User: How does a nanobody grip a surface crowded with carboxylates, which are costly to strip of water, and interspersed with aromatic rings? That is the problem at this site on a YkgJ family cysteine cluster protein from Chloroflexota.

Target: MPTPIIANYTLLPRLAAERRAEFEAMREAIEFDGALNNDALDALVESLAAPIAAAVDCTQCANCCRSLDVCLVPDDVPRLASALLIAPDDVMTRYADRARGEAQDEWAVVPEHPCPFLGGTLCTIYAHRPHACRLYPQFTPDFRYNLEDTIEGASTCPIIYNVLVALAERVEPLPYDEDEDG

Starting nanobody: QVQLQESGGGLVQAGGSLRLSCAASERLSSLSYVGWFRQAPGREREFLAQIRLDGGKIYYAESVKDRTTISRDNAKNTVYLEMNNLNADDTGIYFCAAKRPPGRGFPYGKFYWGQGTQVTVSS

Structure prediction before any mutation:
Amino acid sequence: MPTPIIANYTLLPRLAAERRAEFEAMREAIEFDGALNNDALDALVESLAAPIAAAVDCTQCANCCRSLDVCLVPDDVPRLASALLIAPDDVMTRYADRARGEAQDEWAVVPEHPCPFLGGTLCTIYAHRPHACRLYPQFTPDFRYNLEDTIEGASTCPIIYNVLVALAERVEPLPYDEDEDG
Amino acid sequence: QVQLQESGGGLVQAGGSLRLSCAASERLSSLSYVGWFRQAPGREREFLAQIRLDGGKIYYAESVKDRTTISRDNAKNTVYLEMNNLNADDTGIYFCAAKRPPGRGFPYGKFYWGQGTQVTVSS
Repeated sequence: MPTPIIANYTLLPRLAAERRAEFEAMREAIEFDGALNNDALDALVESLAAPIAAAVDCTQCANCCRSLDVCLVPDDVPRLASALLIAPDDVMTRYADRARGEAQDEWAVVPEHPCPFLGGTLCTIYAHRPHACRLYPQFTPDFRYNLEDTIEGASTCPIIYNVLVALAERVEPLPYDEDEDG
Repeated sequence: QVQLQESGGGLVQAGGSLRLSCAASERLSSLSYVGWFRQAPGREREFLAQIRLDGGKIYYAESVKDRTTISRDNAKNTVYLEMNNLNADDTGIYFCAAKRPPGRGFPYGKFYWGQGTQVTVSS
């Protein structure tokens, strides 16, 4: 029987810790298996993620907005300035941290937790979200080479946790060369 | 950003050995791992070897593990690949790659590639 989807983010620190050894074993098996088809693995992971992402209501969760630095690229600055009705320089001085971003190989971050743009469980600037927020959680491209980061996200994001469980519990073979499930 | 520079490529006789270097722009201890890959013409990049830098655990691709050694010199911020008993199928561009530990942000896509070094095996 498939494991039920867990939407309650408050359970994730315990649940992810309980499965950590299983997730790490999966990473070791996937990351170094030269016979796996990389693009087909990405397609498989996206196919597992789609129904899980549809089932988890982020407007009731918002845990990434409470927990993580929001990564910024330069193009985010004018978008945020427009949304907040302030000058671009004010976006940088009031919300951004370049040094902390650079330490993480990001152009800048919004380091405040919870995110200053979070209202309850809703983003107050949703239509103007930074690029990183539009993609999160991101599983591909190159899922296998980023699996360490994805595993760390399992204690924060219900979508990440459930995708990793679905992949770890999968009985069908992973896609090797000559697979066509892409 | 982590910058990686491979060196040590060139023409090698079949049955010979290669010794490649990957010099990192920062201390190896700031990285999760450094790995070696190769790409033959018309093929996808193929994993060869990896060394975890937070405990030294080493992984090899099954197809090459009997003739391949990965090692490091922390003082020089350099990771090495040695491969013996080369044949024509070993011809390709050899890349090193590095990954940083997860950060506190949206930590996707921080996998850094070197420029690659050509290895050509002749009979």

Reply: Each variant can be judged against the current lead, initially the starting nanobody. All structures here are predicted, and all outcomes come from scoring their interfaces, not from measurement. Numbering is sequential along each chain and follows no antibody scheme.

User: What does Lys99Glu + Phe106Ile do in CDR3?

Reply: It is predicted to be strongly deleterious. In the current lead, Lys99 forms a salt bridge with target Asp149, and Phe106 rests against a target patch including Leu68, Val70 and Tyr136. The variant cannot be placed reliably. Setting an acid beside an acid and removing a broad ring could both hurt, but their effects are not separated.

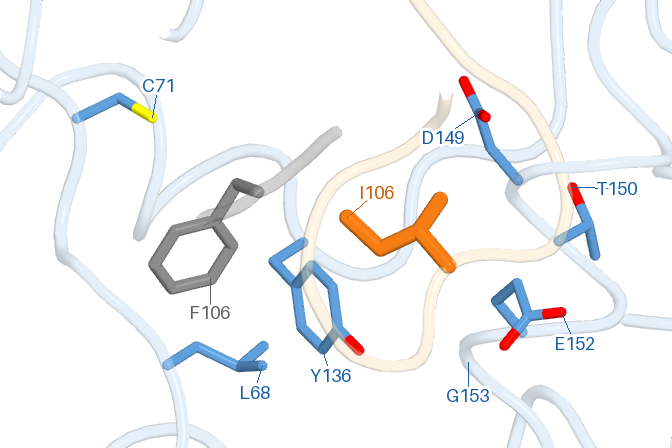
Phe106Ile is laid onto the earlier pose, with the old side chain gray, the new one orange and target residues, including Leu68, Cys71 and Tyr136, blue. The close-ups each come from a single predicted structure, whose polar contacts are dashed; the text goes by what most predictions agree on, which may be fewer bonds.

User: And Tyr33Thr + Pro101Lys, spanning CDR1 and CDR3?

Reply: Predicted binding is much weaker. Tyr33 had a hydrogen bond to target Glu31, while Pro101 had no consistent partner, and no dependable complex emerges after the edits. Threonine may fill the tyrosine's space poorly, or losing proline may loosen CDR3.

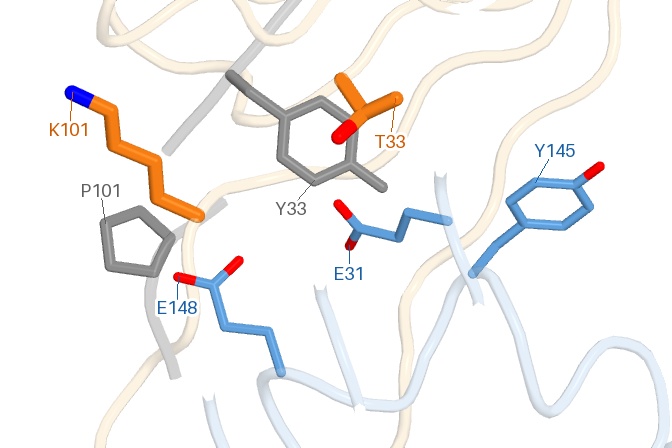
Tyr33Thr + Pro101Lys is shown with target Glu31, Tyr145 and Glu148.

User: What about Pro102Leu in CDR3?

Reply: This variant is superior by the score and becomes the current lead. Proline lay against target Glu148, Asp149 and Glu152, and leucine keeps the latter two. Binder Pro107 gains contact with target Tyr136, while binder Ser32 loses its hydrogen bond to target Glu148. Leucine offers these acids no charge, so the benefit may come from shape or a freer backbone.

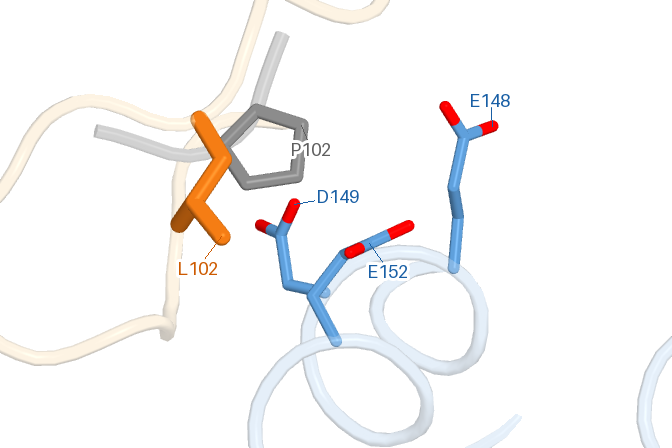
Pro102Leu is shown beside target Glu148, Asp149 and Glu152.

User: How does Tyr33Pro fare in CDR1?

Reply: It is far inferior by the score. Tyr33 only grazes target Glu31, Tyr145 and Glu148 in the current lead, yet proline leaves the binding mode unresolved. Such light contacts do not explain the loss. The ring may support neighbouring loops, or proline may distort the backbone.

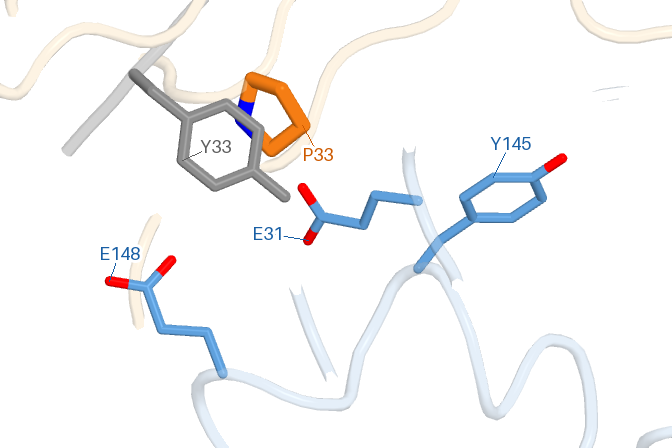
Tyr33Pro appears with target Glu31, Tyr145 and Glu148.

User: What happens with Phe106Leu in CDR3?

Reply: Predicted binding is weaker. The ring nestled among target Leu68, Val70, Cys71, Ala132, Cys133 and Tyr136, whereas leucine merely brushes Leu68, Asp69 and Cys71. Binder Arg100 also loses its salt bridge to target Asp105, though hydrogen bonds appear elsewhere. This largely nonpolar patch seems to suit a broad, flat side chain better than a smaller, branched one.

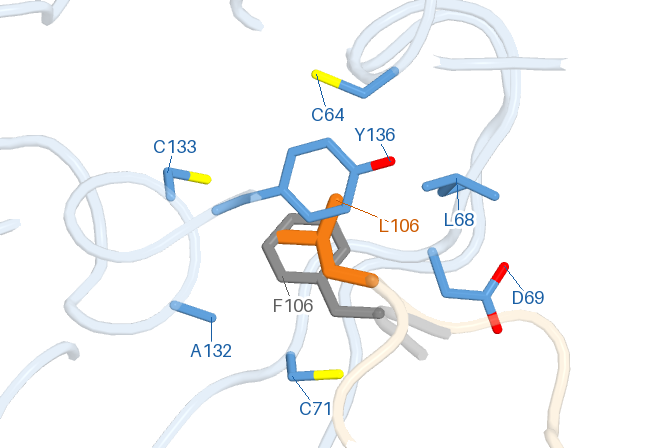
Phe106Leu is drawn among target residues including Leu68, Cys71, Cys133 and Tyr136.

User: And Leu102Ser, in the same loop?

Reply: The edit is predicted to be deleterious, so leucine stays. Serine trades packing against target Asp149 and Glu152 for a hydrogen bond to Asp149, and binder Gly109 loses its backbone bond to target Asn146. A hydrogen bond that competes with water may not repay the lost packing.

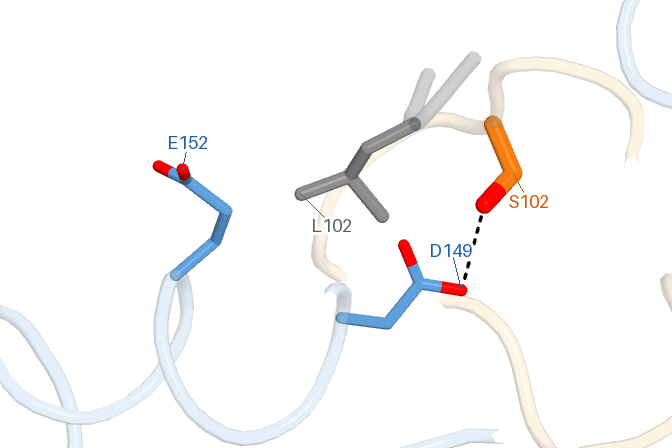
Leu102Ser is shown with target Asp149 and Glu152.

User: What comes of Arg52Lys + Tyr108Glu, in CDR2 and CDR3?

Reply: The pair is far inferior by the score, and its placement is uncertain. Arg52 had a salt bridge to target Glu148. Tyr108 lay along target Gln138 through Pro141 and Asn146, hydrogen bonding to the backbone of Thr140 and Pro141. Glutamate removes that ring and brings negative charge to an acidic surface, but either edit could be responsible.

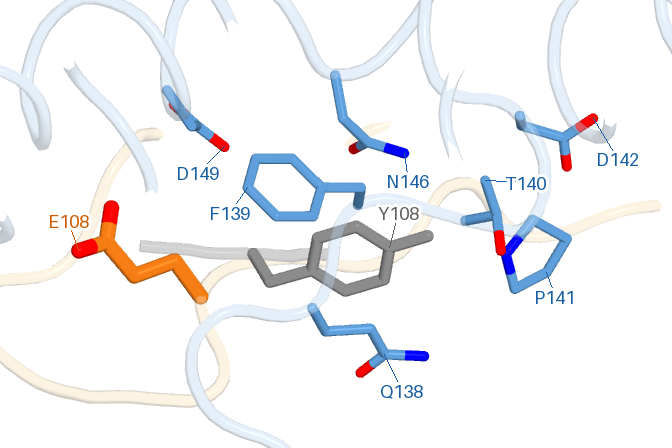
Tyr108Glu is shown near target residues including Gln138, Thr140, Pro141 and Asn146.

User: What does Arg52Lys do alone?

Reply: Predicted binding is again much weaker. Lysine keeps the salt bridge to target Glu148 and sheds arginine's close approach to the like-charged target Arg27, so the contacts do not account for the result. Arginine's reach or flat guanidinium group may matter. Because this edit suffices for a large loss, the preceding pair says little about Tyr108Glu.

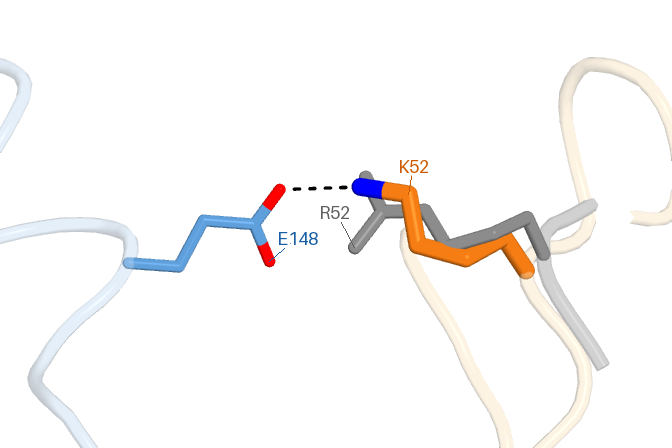
Arg52Lys is shown with target Glu148.

User: How about Gly109Gln in CDR3?

Reply: It is predicted to be strongly deleterious. Glycine's backbone hydrogen bond to target Asn146 gives way to glancing contacts with Pro141, Asp142 and Asn146. Binder Tyr59 and Pro107 also lose their packing against target Phe32 and Asp149, respectively. The loop probably has little room for a side chain here.

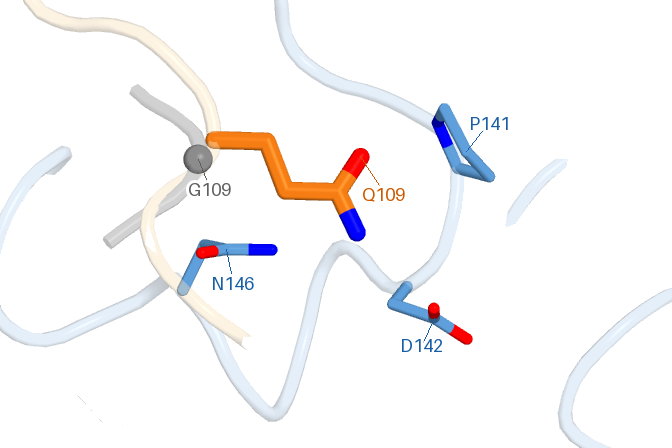
Gly109Gln appears beside target Pro141, Asp142 and Asn146.

User: What is the effect of Arg52Gln in CDR2?

Reply: By the score, it is far inferior. Neutral glutamine would avoid repelling target Arg27 but cannot form a salt bridge with target Glu148, and no trustworthy arrangement is found. Together with the lysine result, this suggests that neither polarity nor charge alone replaces arginine.

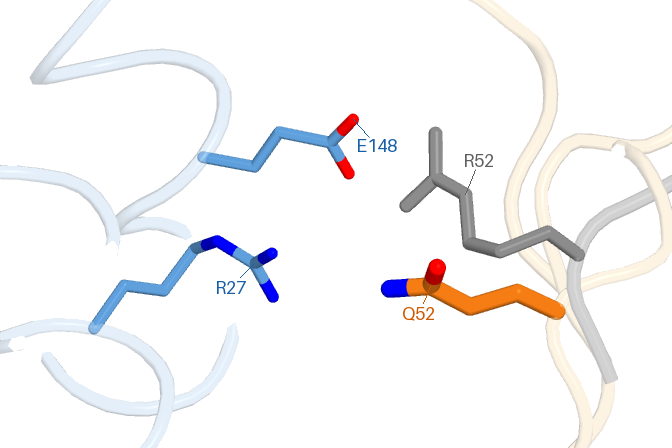
Arg52Gln is drawn with target Arg27 and Glu148.

User: And Pro107Gln in CDR3?

Reply: Predicted binding is stronger, and the edit joins Pro102Leu in the current lead. Proline rested on target Tyr136 and Asp149. Glutamine instead lies against target Gln104 and Glu106 and hydrogen bonds to Gln104, plausibly a good use of an amide among polar neighbours. Farther away, binder Glu44 meets target Asn37, and binder Lys65 pairs with target Asp177, although binder Glu62 also approaches that acid.

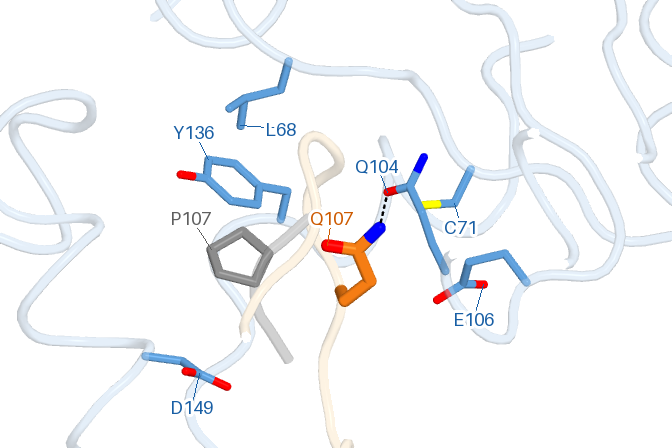
Pro107Gln is shown with target residues including Gln104, Glu106, Tyr136 and Asp149.

User: What does Arg104Val do nearby?

Reply: It is inferior by the score. Arg104 had backbone hydrogen bonds to target Asp69 and Gln104, plus a hydrogen bond to target His113. Valine touches Asp69 and keeps only the Gln104 bond, and binder Lys65 loses its salt bridge. These losses seem to outweigh removing a positive charge near target Arg100.

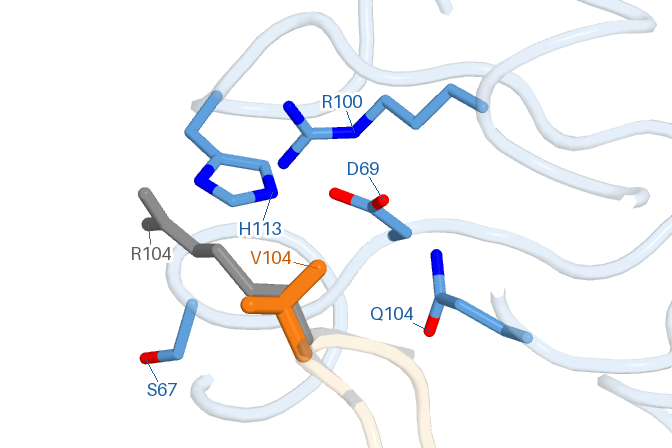
Arg104Val appears with target Ser67, Asp69, Arg100, Gln104 and His113.

User: What about Arg100Tyr in the binder's CDR3?

Reply: Much weaker binding is predicted. Arginine both lay against target Asp105 and formed a salt bridge with it, while the tyrosine variant has no convincing docked position. A neutral ring presumably cannot stand in for that charge pair.

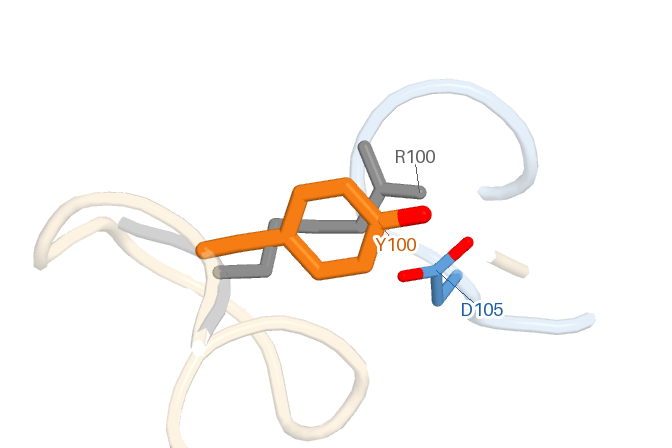
Arg100Tyr is laid onto the earlier pose beside target Asp105.

User: How does Lys57Asn fare in CDR2?

Reply: It is predicted to be deleterious. Lysine reached target Glu180, but the shorter, neutral asparagine finds no lasting partner. Binder Glu62 and Lys65 also part from target Asp177. A long, positive side chain may help hold the target's acidic tail.

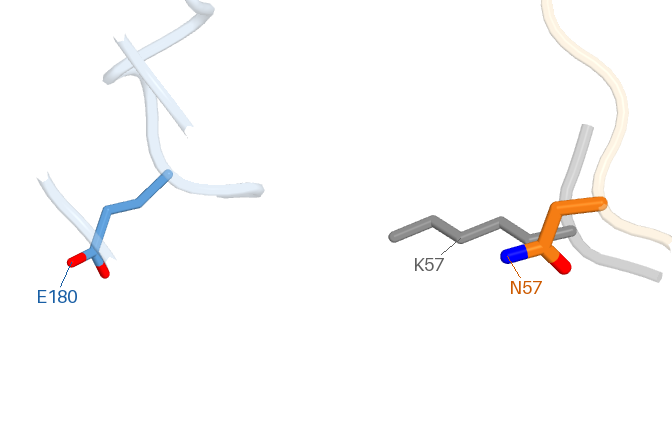
Lys57Asn is shown with target Glu180.

User: And Lys99His in CDR3?

Reply: This variant is inferior by the score. The salt bridge to target Asp149 becomes a hydrogen bond, and binder Lys65 again loses its pairing with target Asp177. Histidine is shorter and mostly neutral, so Asp149 appears to favor a full positive charge, consistent with the earlier variant containing Lys99Glu.

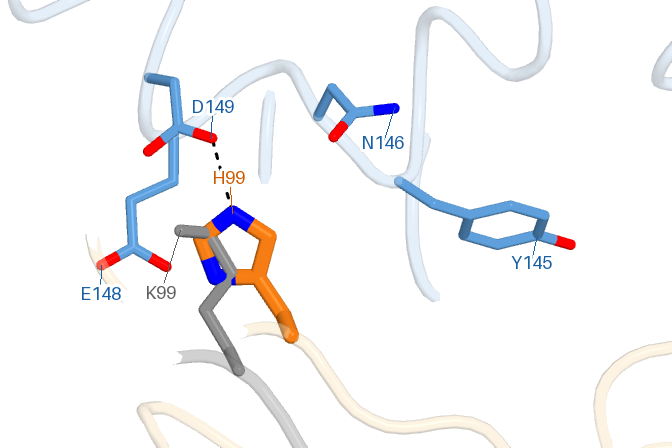
Lys99His is drawn with target Tyr145, Asn146, Glu148 and Asp149.

User: What happens with Ser32Arg + Gly103Leu, in CDR1 and CDR3?

Reply: The pair is predicted to be beneficial, and both edits enter the current lead. Ser32 had no stable contact, whereas arginine forms salt bridges with target Glu148 and Asp149. Leu103 presses against target Gln104, which glycine only skimmed. The binder also shifts: its Lys99 gains hydrogen bonds to target Tyr145 and Asn146, and its Gly105 takes over from Arg104 in bonding to the backbone of target Asp69. Charge pairing, packing and repositioning may all contribute, so neither edit earns sole credit.

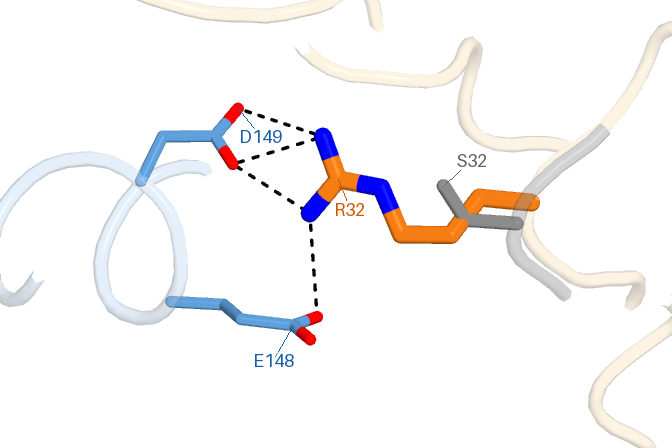
Ser32Arg is shown beside target Glu148 and Asp149.

User: What about Leu103Gly + Gly109Pro, both in CDR3?

Reply: Predicted binding is weaker. Position 103 returns to faint contact with target Gln104. Gly109's backbone was by now hydrogen bonded to target Asp149, and proline, which lacks an amide hydrogen, simply rests against Asn146 and Asp149. The binder shifts again, with its Phe106 leaving target Cys71 and Gln104. Since proline accompanies the reversal, the value of Leu103 alone remains unknown.

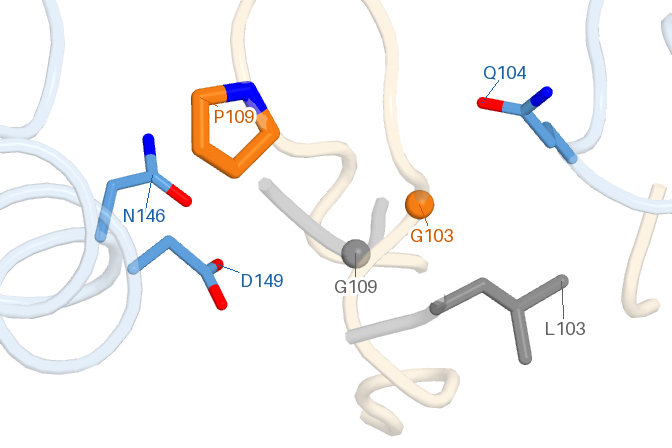
Leu103Gly + Gly109Pro is shown with target Gln104, Asn146 and Asp149, the old binder laid onto the new pose.

User: And Tyr108Phe + Lys110Tyr in that loop?

Reply: The combination is far inferior by the score. In the current lead, Tyr108 contacts target Asn146 and Asp149, while Lys110 lies against target Asp105 and forms a salt bridge with Glu106. The variant yields no reliable complex. Losing the charge is a plausible cause, though the missing hydroxyl at 108 or added bulk at 110 could also matter.

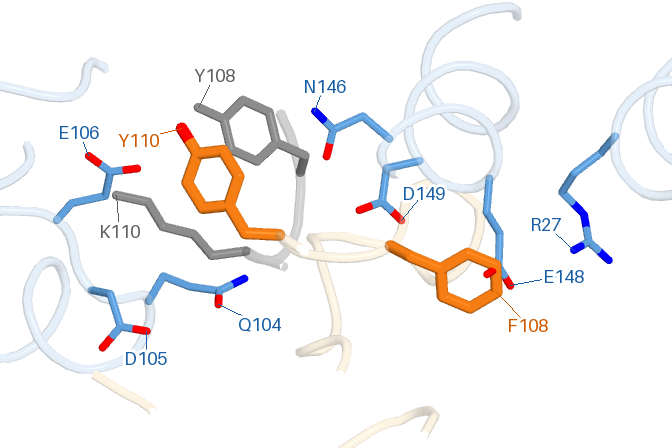
Tyr108Phe + Lys110Tyr is laid onto the earlier pose near target residues including Asp105, Glu106, Asn146 and Asp149.

User: Which design is best overall, and what does this target want?

Reply: The best carries Ser32Arg + Pro102Leu + Gly103Leu + Pro107Gln. It is far superior to the start by the score, and its interface is predicted with confidence.

Final nanobody: QVQLQESGGGLVQAGGSLRLSCAASERLSSLRYVGWFRQAPGREREFLAQIRLDGGKIYYAESVKDRTTISRDNAKNTVYLEMNNLNADDTGIYFCAAKRPLLRGFQYGKFYWGQGTQVTVSS

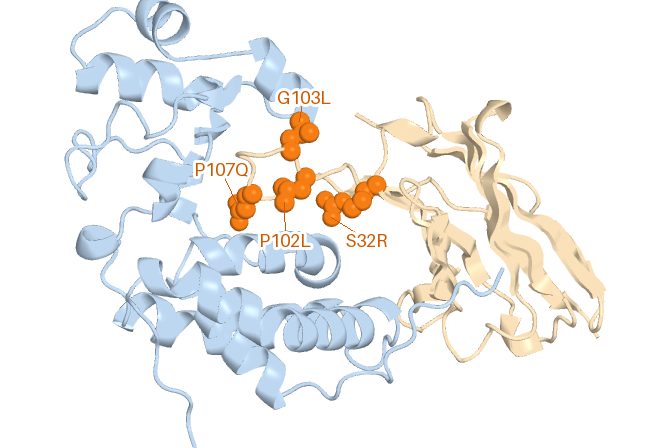
The whole final complex shows the target in pale blue, the binder in pale orange and side chains that differ from the start as orange spheres.

The predictions favor long, positive side chains facing the target's acids: binder Arg32 at Glu148 and Asp149, Arg52 at Glu148, Lys99 at Asp149, Arg100 at Asp105, Lys110 at Glu106, and Lys57 near the acidic tail. Single edits support this at 52, 57, 99 and 100, with arginine preferred even over lysine at 52. The evidence for 32 and 110 comes from paired edits.

Among those charges, the predictions favor a closely fitted CDR3, with leucine at 102, arginine at 104, an aromatic ring at 106, glutamine at 107 and glycine at 109. Leu103 covers target Gln104, and in the final pose Gln107 meets target Tyr136 and the backbone of Gln138. Aromatic packing, which no edit probes directly, extends the interface: binder Phe47 and Tyr59 meet target Phe32, while binder Phe37, Phe111 and Trp113 meet target Tyr145.

The predictions disfavor removing the positive charges, shrinking the side chains at 102 or 106, crowding position 109, and putting proline at 33.